The target is the conjugal transfer protein TraA from Alphaproteobacteria.

Target sequence: MRELTDSRKAFEEVRPFGWRDAEAAYAKNPALPAEAASGRVQRAITALQLETEIRTDRADLGKRADRFIDNWKKLEAKSLAQYQGSDIGGYRATRRTMGEMAYKLERDPQLKSVLANRKAALGIAMDSQRSIGRELCFKHGIDYGIGRGIGIGM

Starting minibinder: SNKSKKDAEEELEGLSPEERKKRFSESLPLVILYLQEIYGAKQKAKKNGEPLPPKYQKIYDILLIEDKNGNVTLPKKYAQKPLVVFSIIMEILN

Predicted complex (target, then binder):
């Protein structure tokens, strides 16, 4: 009897989001609890798995977004220090790297979508009509194509 | 074994209607979480060409009836009895 309560607590310590994932599945599919209670459990199983996958994919994507923001800010600070220190070769190389990051971001629609809600952390306006990678390049005066090109070594 | 099933059924008989409803609402989500884990392990085992762990296979064989499309249901006798299903799962896993 207390076995059920103890098992729920133990399960939640191992899988703290299992209950939330199930509630999300039922909220999206209100017929599932009654259906599952009747013994027709397949749809509830599938819906729970889907919610678990959505949540874990979003958490992983959030970490990728954090890393992008951190790396961008580091390169921004580095390029400023190089410019102020008259390290023009380093400055150009750093800006090329930033351009490459922006170009790769434009080819990653999931990361773009997450970063669209975090534009302030990147120092760009929330209401910008440009895509994020192009806006980043515009703000910093970086030729968007420079990260793709062989050419100017800048 | 039937021992955990019998104990779960006997416990329900001693509860008020409100307590039975609470046990139902608490056990159903746990049952689904465990069944999802068992079902997922079965699918992974099929994909990898590997056997399902013996305890999981036992639970699968007792509780999950596959139709011709691969969809699973509980045996009809366990309809509306998630606490009984939970007790069977826990007896086998423990």
């Amino acid at each position: 009897m207390r076995e059920l309560t103890d098992s729920r607590k133990a399960f939640e310590e191992v899988r703290p989001f299992g209950w939330r994932d199930a509630e999300a599945a039922y909220a999206k599919n209100p017929a599932l609890p009654a259906e599952a209670a009747s013994g027709r459990v397949q749809r509830a199983i599938t819906a729970l798995q889907l919610e678990t996958e959505i949540r874990t994919d979003r958490a992983d994507l959030g970490k990728r977004a954090d890393r992008f923001i951190d790396n961008w800010k580091k390169l921004e600070a580095k390029s400023l220090a190089q410019y102020q220190g008259s390290d023009i070769g380093g400055y150009r190389a750093t800006r090329r790297t930033m351009g490459e990051m922006a170009y790769k971001l434009e080819r990653d629609p999931q990361l773009k979508s997450v970063l669209a809600n975090r534009k302030a952390a990147l120092g760009i306006a929330m209401d910008s009509q440009r895509s994020i990678g192009r806006e980043l390049c515009f703000k910093h005066g970086i030729d968007y194509g420079i990260g793709r090109g062989i050419g100017i070594g800048m | 074994s039937n021992k955990s099933k019998k104990d779960a059924e006997e416990e329900l008989e001693g509860l008020s209607p409100e307590e039975r409803k609470k046990r139902f609402s608490e056990s159903l989500p746990l049952v689904i979480l465990y069944l999802q884990e068992i079902y997922g392990a079965k699918q992974k085992a099929k994909k990898n060409g590997e056997p399902l762990p013996p305890k999981y296979q036992k639970i699968y064989d007792i509780l999950l009836i596959e139709d011709k499309n691969g969809n699973v249901t509980l045996p009809k006798k366990y309809a509306q009895k998630p606490l009984v299903v939970f007790s069977i799962i826990m007896e086998i896993l423990n």

All structures and outcomes described here were computed, not measured.

With Arg23→Lys + Leu28→Gln + Leu35→Tyr, the binder's predicted hold on the target loosened sharply. No reliable bound arrangement emerged, and the starting design remained the current lead. Binder Leu28 had rested against target Pro33, Ala36 and Ala37, and Leu35 against target Val41 and Ile45. Polar glutamine and bulky tyrosine may have suited these nonpolar patches poorly, though no replacement was tested alone.

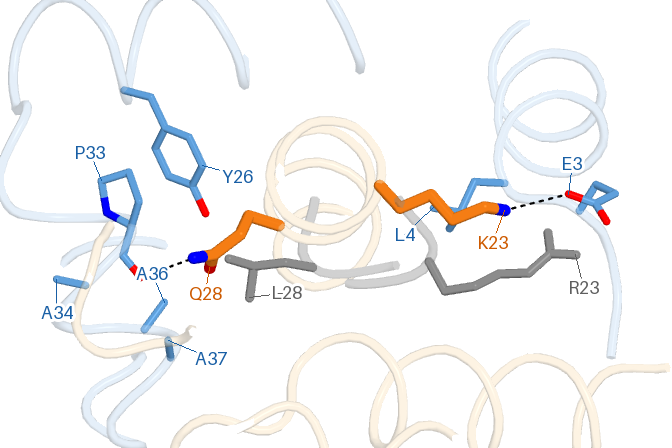
Leu28→Gln and Arg23→Lys near target Leu4, Pro33, Ala36 and Ala37, with old side chains gray, new ones orange and target residues blue. Only one of the repeated predictions is pictured each time, with dashes for its possible hydrogen bonds; the text goes by what most predictions agree on, which may be fewer bonds.

Compared with the current lead, the binder carrying Ser27→Met + Leu28→Val + Tyr39→Leu showed a loss of predicted affinity. Binder Met27 added target Met1 to its Leu4 contact, but the shorter Val28 lost target Ala36 and Leu39 lost target Gln42. Reduced reach may have outweighed the gains here and at neighboring positions.

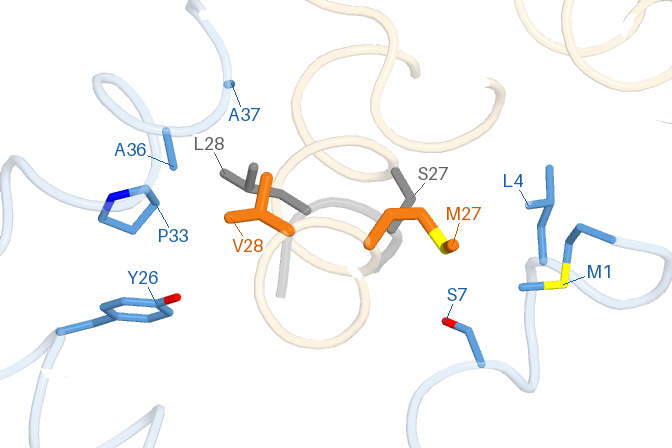
Leu28→Val and Ser27→Met near target Met1, Leu4, Pro33, Ala36 and Ala37.

When Ser25→Asp + Glu26→Asp + Leu83→Tyr went into the binder, predicted affinity rose, and this design became the current lead. Binder Tyr83, in the fourth helix, lay against target Leu4 as leucine had. Asp25 made no lasting contact, and Asp26 only grazed target Met1 and Leu4. The contacts neither explained the gain nor singled out a replacement.

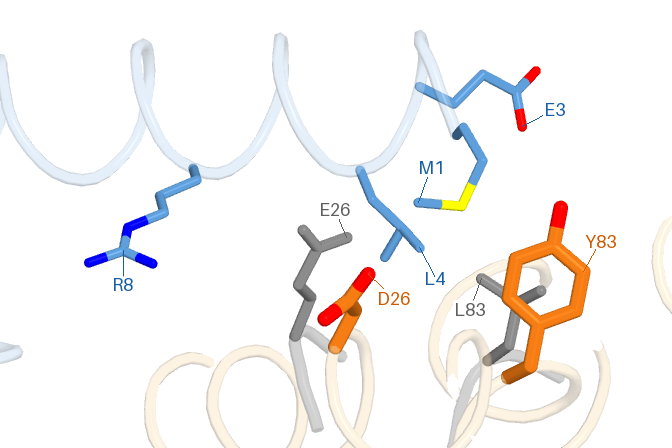
Glu26→Asp and Leu83→Tyr near target Met1, Glu3, Leu4 and Arg8.

The next trial, Ile62→Leu, probably made no real difference to predicted affinity and was set aside. Neither side chain at this position in the binder's third helix kept contact with the target.

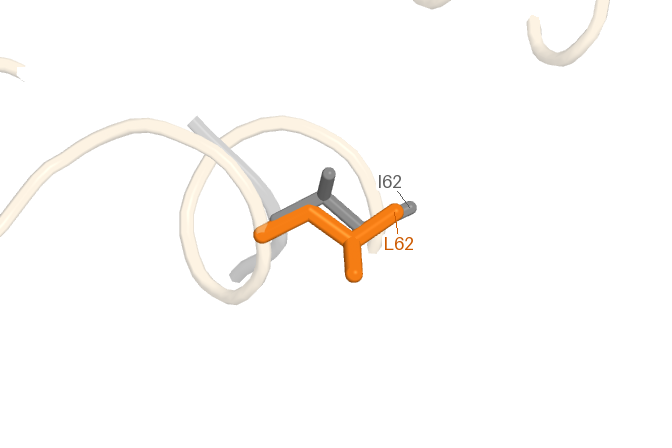
Ile62→Leu, with no target residue near enough to draw.

The binder with Pro29→Met was predicted to outbind the current lead and took its place. In the binder's second helix, proline had touched only target Trp19, whereas methionine also reached Ala22, Glu23 and Tyr26. Its long, flexible side chain probably covered this partly aromatic surface better, and removing proline may have eased the helix. Binder Arg23, Asp26 and Leu28 also gained contacts with target Leu4, Trp19 and Ala36, respectively.

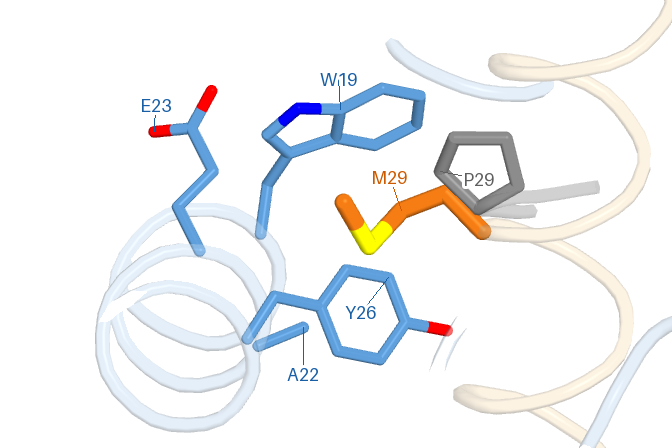
Pro29→Met beside target Trp19, Ala22, Glu23 and Tyr26.

With Met90→Ile, the modelled hold on the target was essentially unchanged, and the current lead stayed. Both binder side chains merely brushed target Ser7, suggesting a peripheral position where shape mattered little.

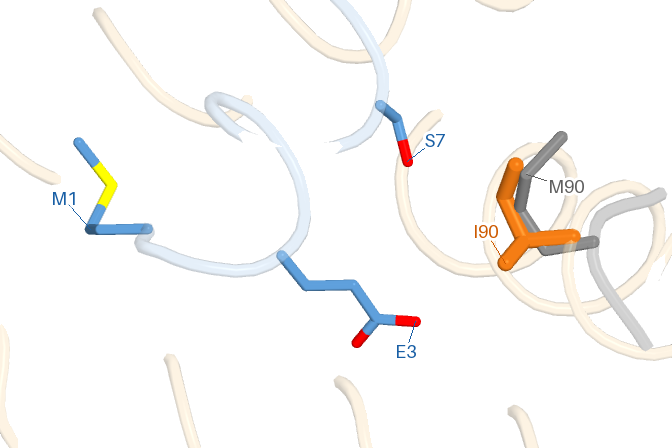
Met90→Ile near target Met1, Glu3 and Ser7.

Relative to the current lead, the binder carrying Arg23→Met + Leu33→Val + Tyr39→Phe lost predicted affinity. Binder Leu33 had nestled among target Phe11, Gly18, Trp19 and Leu48, but valine reached only Phe11, and binder Gln36 lost its hydrogen bond to target Gln49. Met23 added target Met1, while Phe39 kept target Ile45. An underfilled site at position 33 was a plausible cause, though not an isolated one.

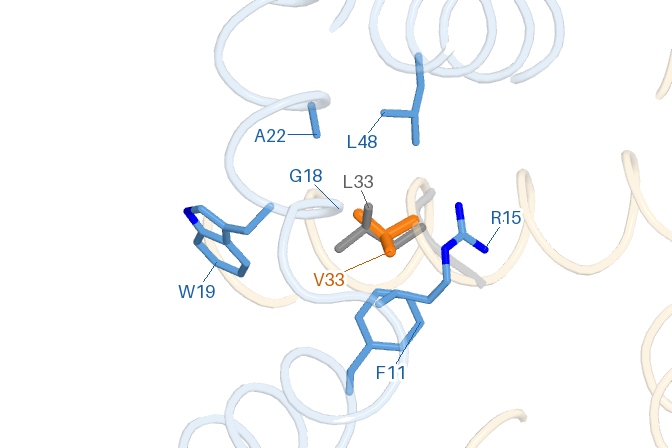
Leu33→Val among target Phe11, Gly18, Trp19 and Leu48.

When Gln36→Tyr + Ala79→Ser + Met90→Ala were introduced, predicted affinity held, and the current lead was kept. Binder Gln36 had hydrogen-bonded to target Arg15 and Gln49; tyrosine gave up both bonds and lay against Leu48 and Gln49. Ser79 still touched target Ser38, and Ala90 made no stable contact. Aromatic packing may have compensated for the lost bonds.

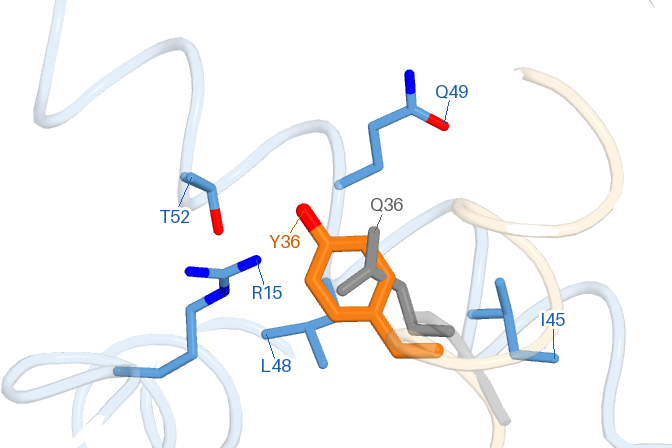
Gln36→Tyr near target Arg15, Ile45, Leu48 and Gln49.

The reading on Asp26→Phe + Leu30→Phe + Leu35→Ala was a large loss of predicted affinity, and the design was dropped. The complex could no longer be modelled with confidence. Binder Asp26 had touched target Trp19, Leu30 had met target Ser7, Arg8 and Trp19, and Leu35 had covered target Val41 and Ile45. The two rings may have crowded one patch while alanine left another bare.

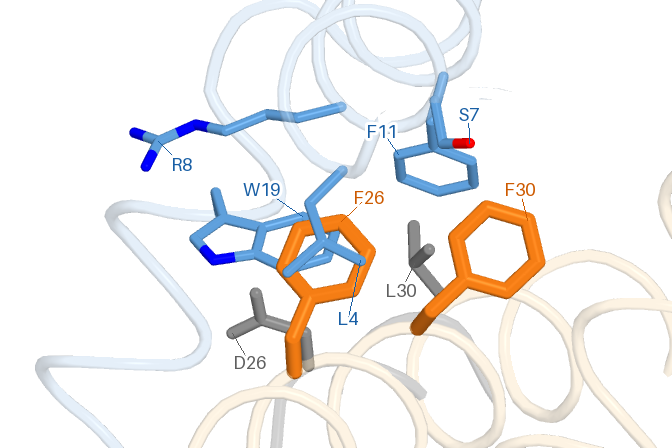
Leu30→Phe and Asp26→Phe near target Leu4, Ser7, Arg8, Phe11 and Trp19.

The binder with Glu9→Asp matched the current lead in predicted affinity and was not kept. This replacement in the binder's first helix preserved the charge, and neither residue engaged the target steadily.

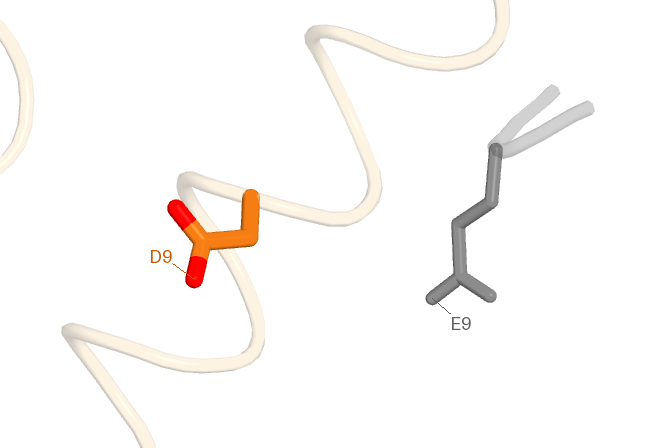
Glu9→Asp, with the old binder laid onto the new pose and no target residue close enough to draw.

With Leu33→Trp, the predicted hold loosened, so leucine stayed. Tryptophan kept target Phe11, Gly18 and Leu48 but traded Trp19 for Arg15. Binder Gln36 lost its hydrogen bond to target Arg15, Ser27 lost target Leu4, and Leu30 exchanged target Arg8 for Phe11. The large ring apparently disturbed its neighbors, suggesting that this site needed a close fit more than extra bulk.

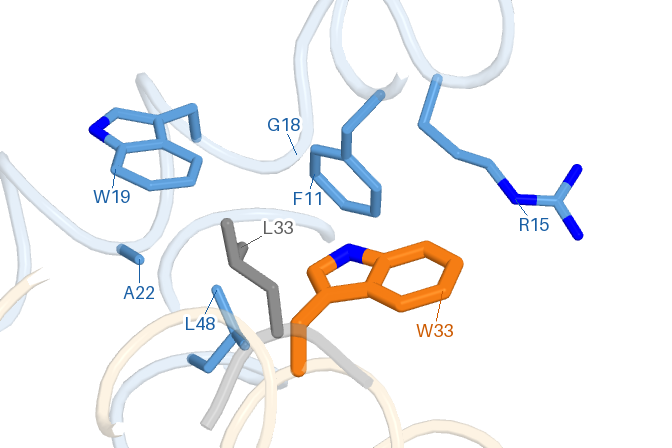
Leu33→Trp among target Phe11, Arg15, Gly18, Trp19 and Leu48.

Against the current lead, the binder carrying Thr73→Ser showed no real change in predicted affinity and was not adopted. On the binder's second strand, threonine had skimmed target Gly39, Arg40 and Val41, and serine still skimmed Gly39 and Val41. Binder Val72 gained a hydrogen bond to the backbone of target Gln42, without evident benefit.

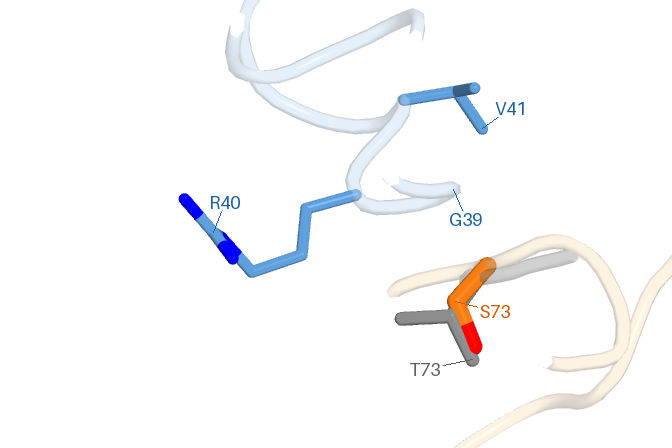
Thr73→Ser beside target Gly39, Arg40 and Val41.

When Asp26→Leu went in, computed affinity stayed about level, and aspartate was retained. Leucine kept target Trp19 and added Leu4, while binder Ser27 lost Leu4. A negative charge therefore seemed unnecessary at this position.

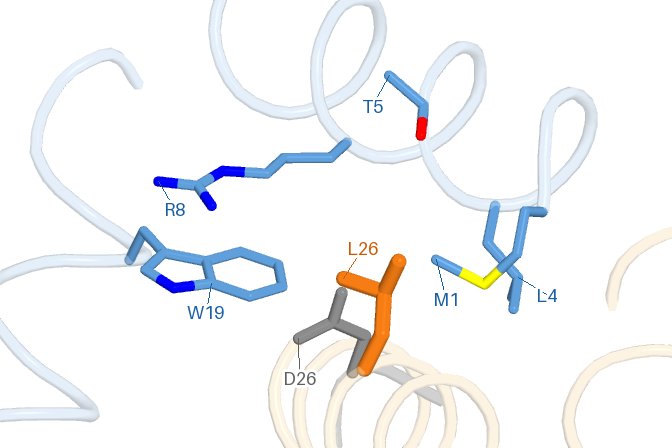
Asp26→Leu near target Leu4, Arg8 and Trp19.

For Arg23→Gln + Leu33→Gln + Glu37→Arg, the prediction was a loss of affinity, leaving the current lead in place. Binder Glu37 had formed a salt bridge with target Arg15; arginine put a like charge there instead, and binder Gln36 lost its bond to Arg15. Gln33 brought a polar amide against target Phe11, Trp19 and Leu48, while Gln23 touched target Met1 in place of Leu4. Both repulsion and poorer nonpolar packing could have contributed.

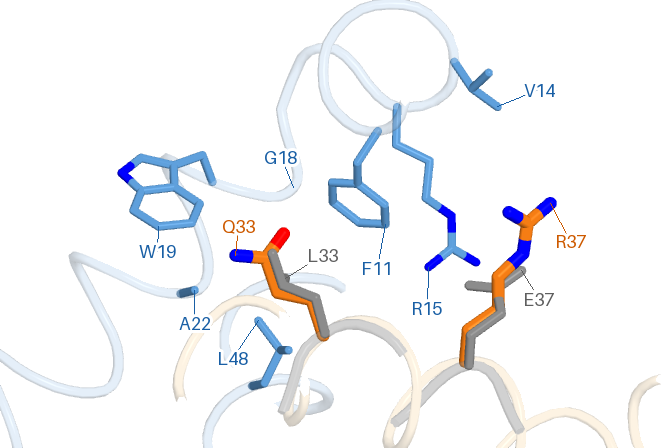
Leu33→Gln and Glu37→Arg near target Phe11, Arg15, Trp19 and Leu48.

The binder with Phe24→Lys + Asp26→Glu + Tyr34→Phe underperformed the current lead in predicted affinity. Binder Phe24 had covered target Ala37, a contact that lysine did not sustain. Glu26 and Phe34 kept target Trp19 and Phe11, respectively, while Ser27 lost target Leu4. Losing the ring at position 24 was a plausible but unconfirmed cause.

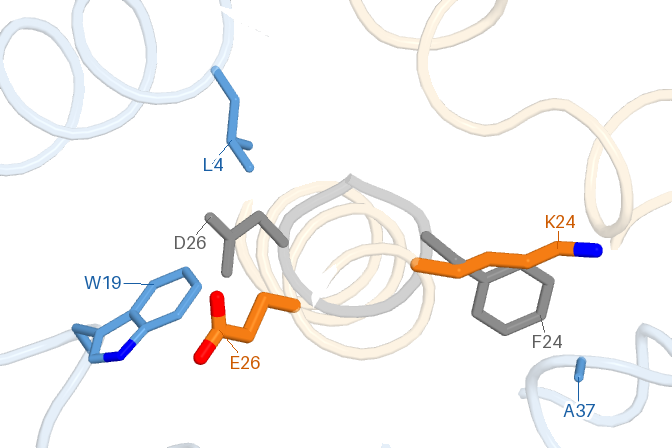
Asp26→Glu and Phe24→Lys near target Leu4, Trp19 and Ala37.

The best design carried Ser25→Asp + Glu26→Asp + Pro29→Met + Leu83→Tyr. It was predicted to bind far better than the starting design, with a confidently modelled interface.

Final sequence: SNKSKKDAEEELEGLSPEERKKRFDDSLMLVILYLQEIYGAKQKAKKNGEPLPPKYQKIYDILLIEDKNGNVTLPKKYAQKPYVVFSIIMEILN

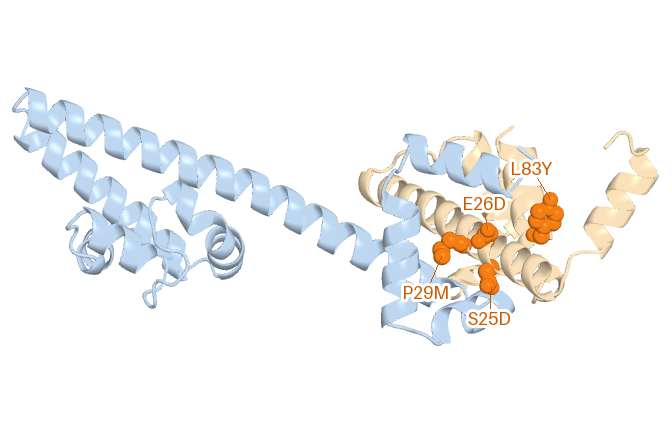
The whole final complex, with the target pale blue, the binder pale orange and side chains that differ from the start as orange spheres.

For this target, the predictions favored a largely nonpolar face on the binder's second helix. The clearest preferences were a long, flexible methionine at position 29, spanning target Trp19 to Tyr26, and a medium-sized leucine at position 33, between target Phe11, Trp19 and Leu48. Grouped replacements also supported, less directly, keeping binder Phe24 and Leu28 around target Ala37, Leu30 by target Trp19, Leu35 on target Val41 and Ile45, and an acidic residue at position 37 opposite target Arg15.

Outside that helix, the best model had binder Tyr83 and Phe86 covering target Leu4, while the backbones of binder Val72, Leu74 and Gln80 hydrogen-bonded to target Gln42, Gly39 and Ala37, respectively. Binder positions 9, 26, 62, 73 and 90 each tolerated a single replacement with little predicted effect. The predictions argued against oversizing position 33 and, more tentatively, against shrinking the interface leucines, making the nonpolar contacts polar, or placing a positive charge beside target Arg15.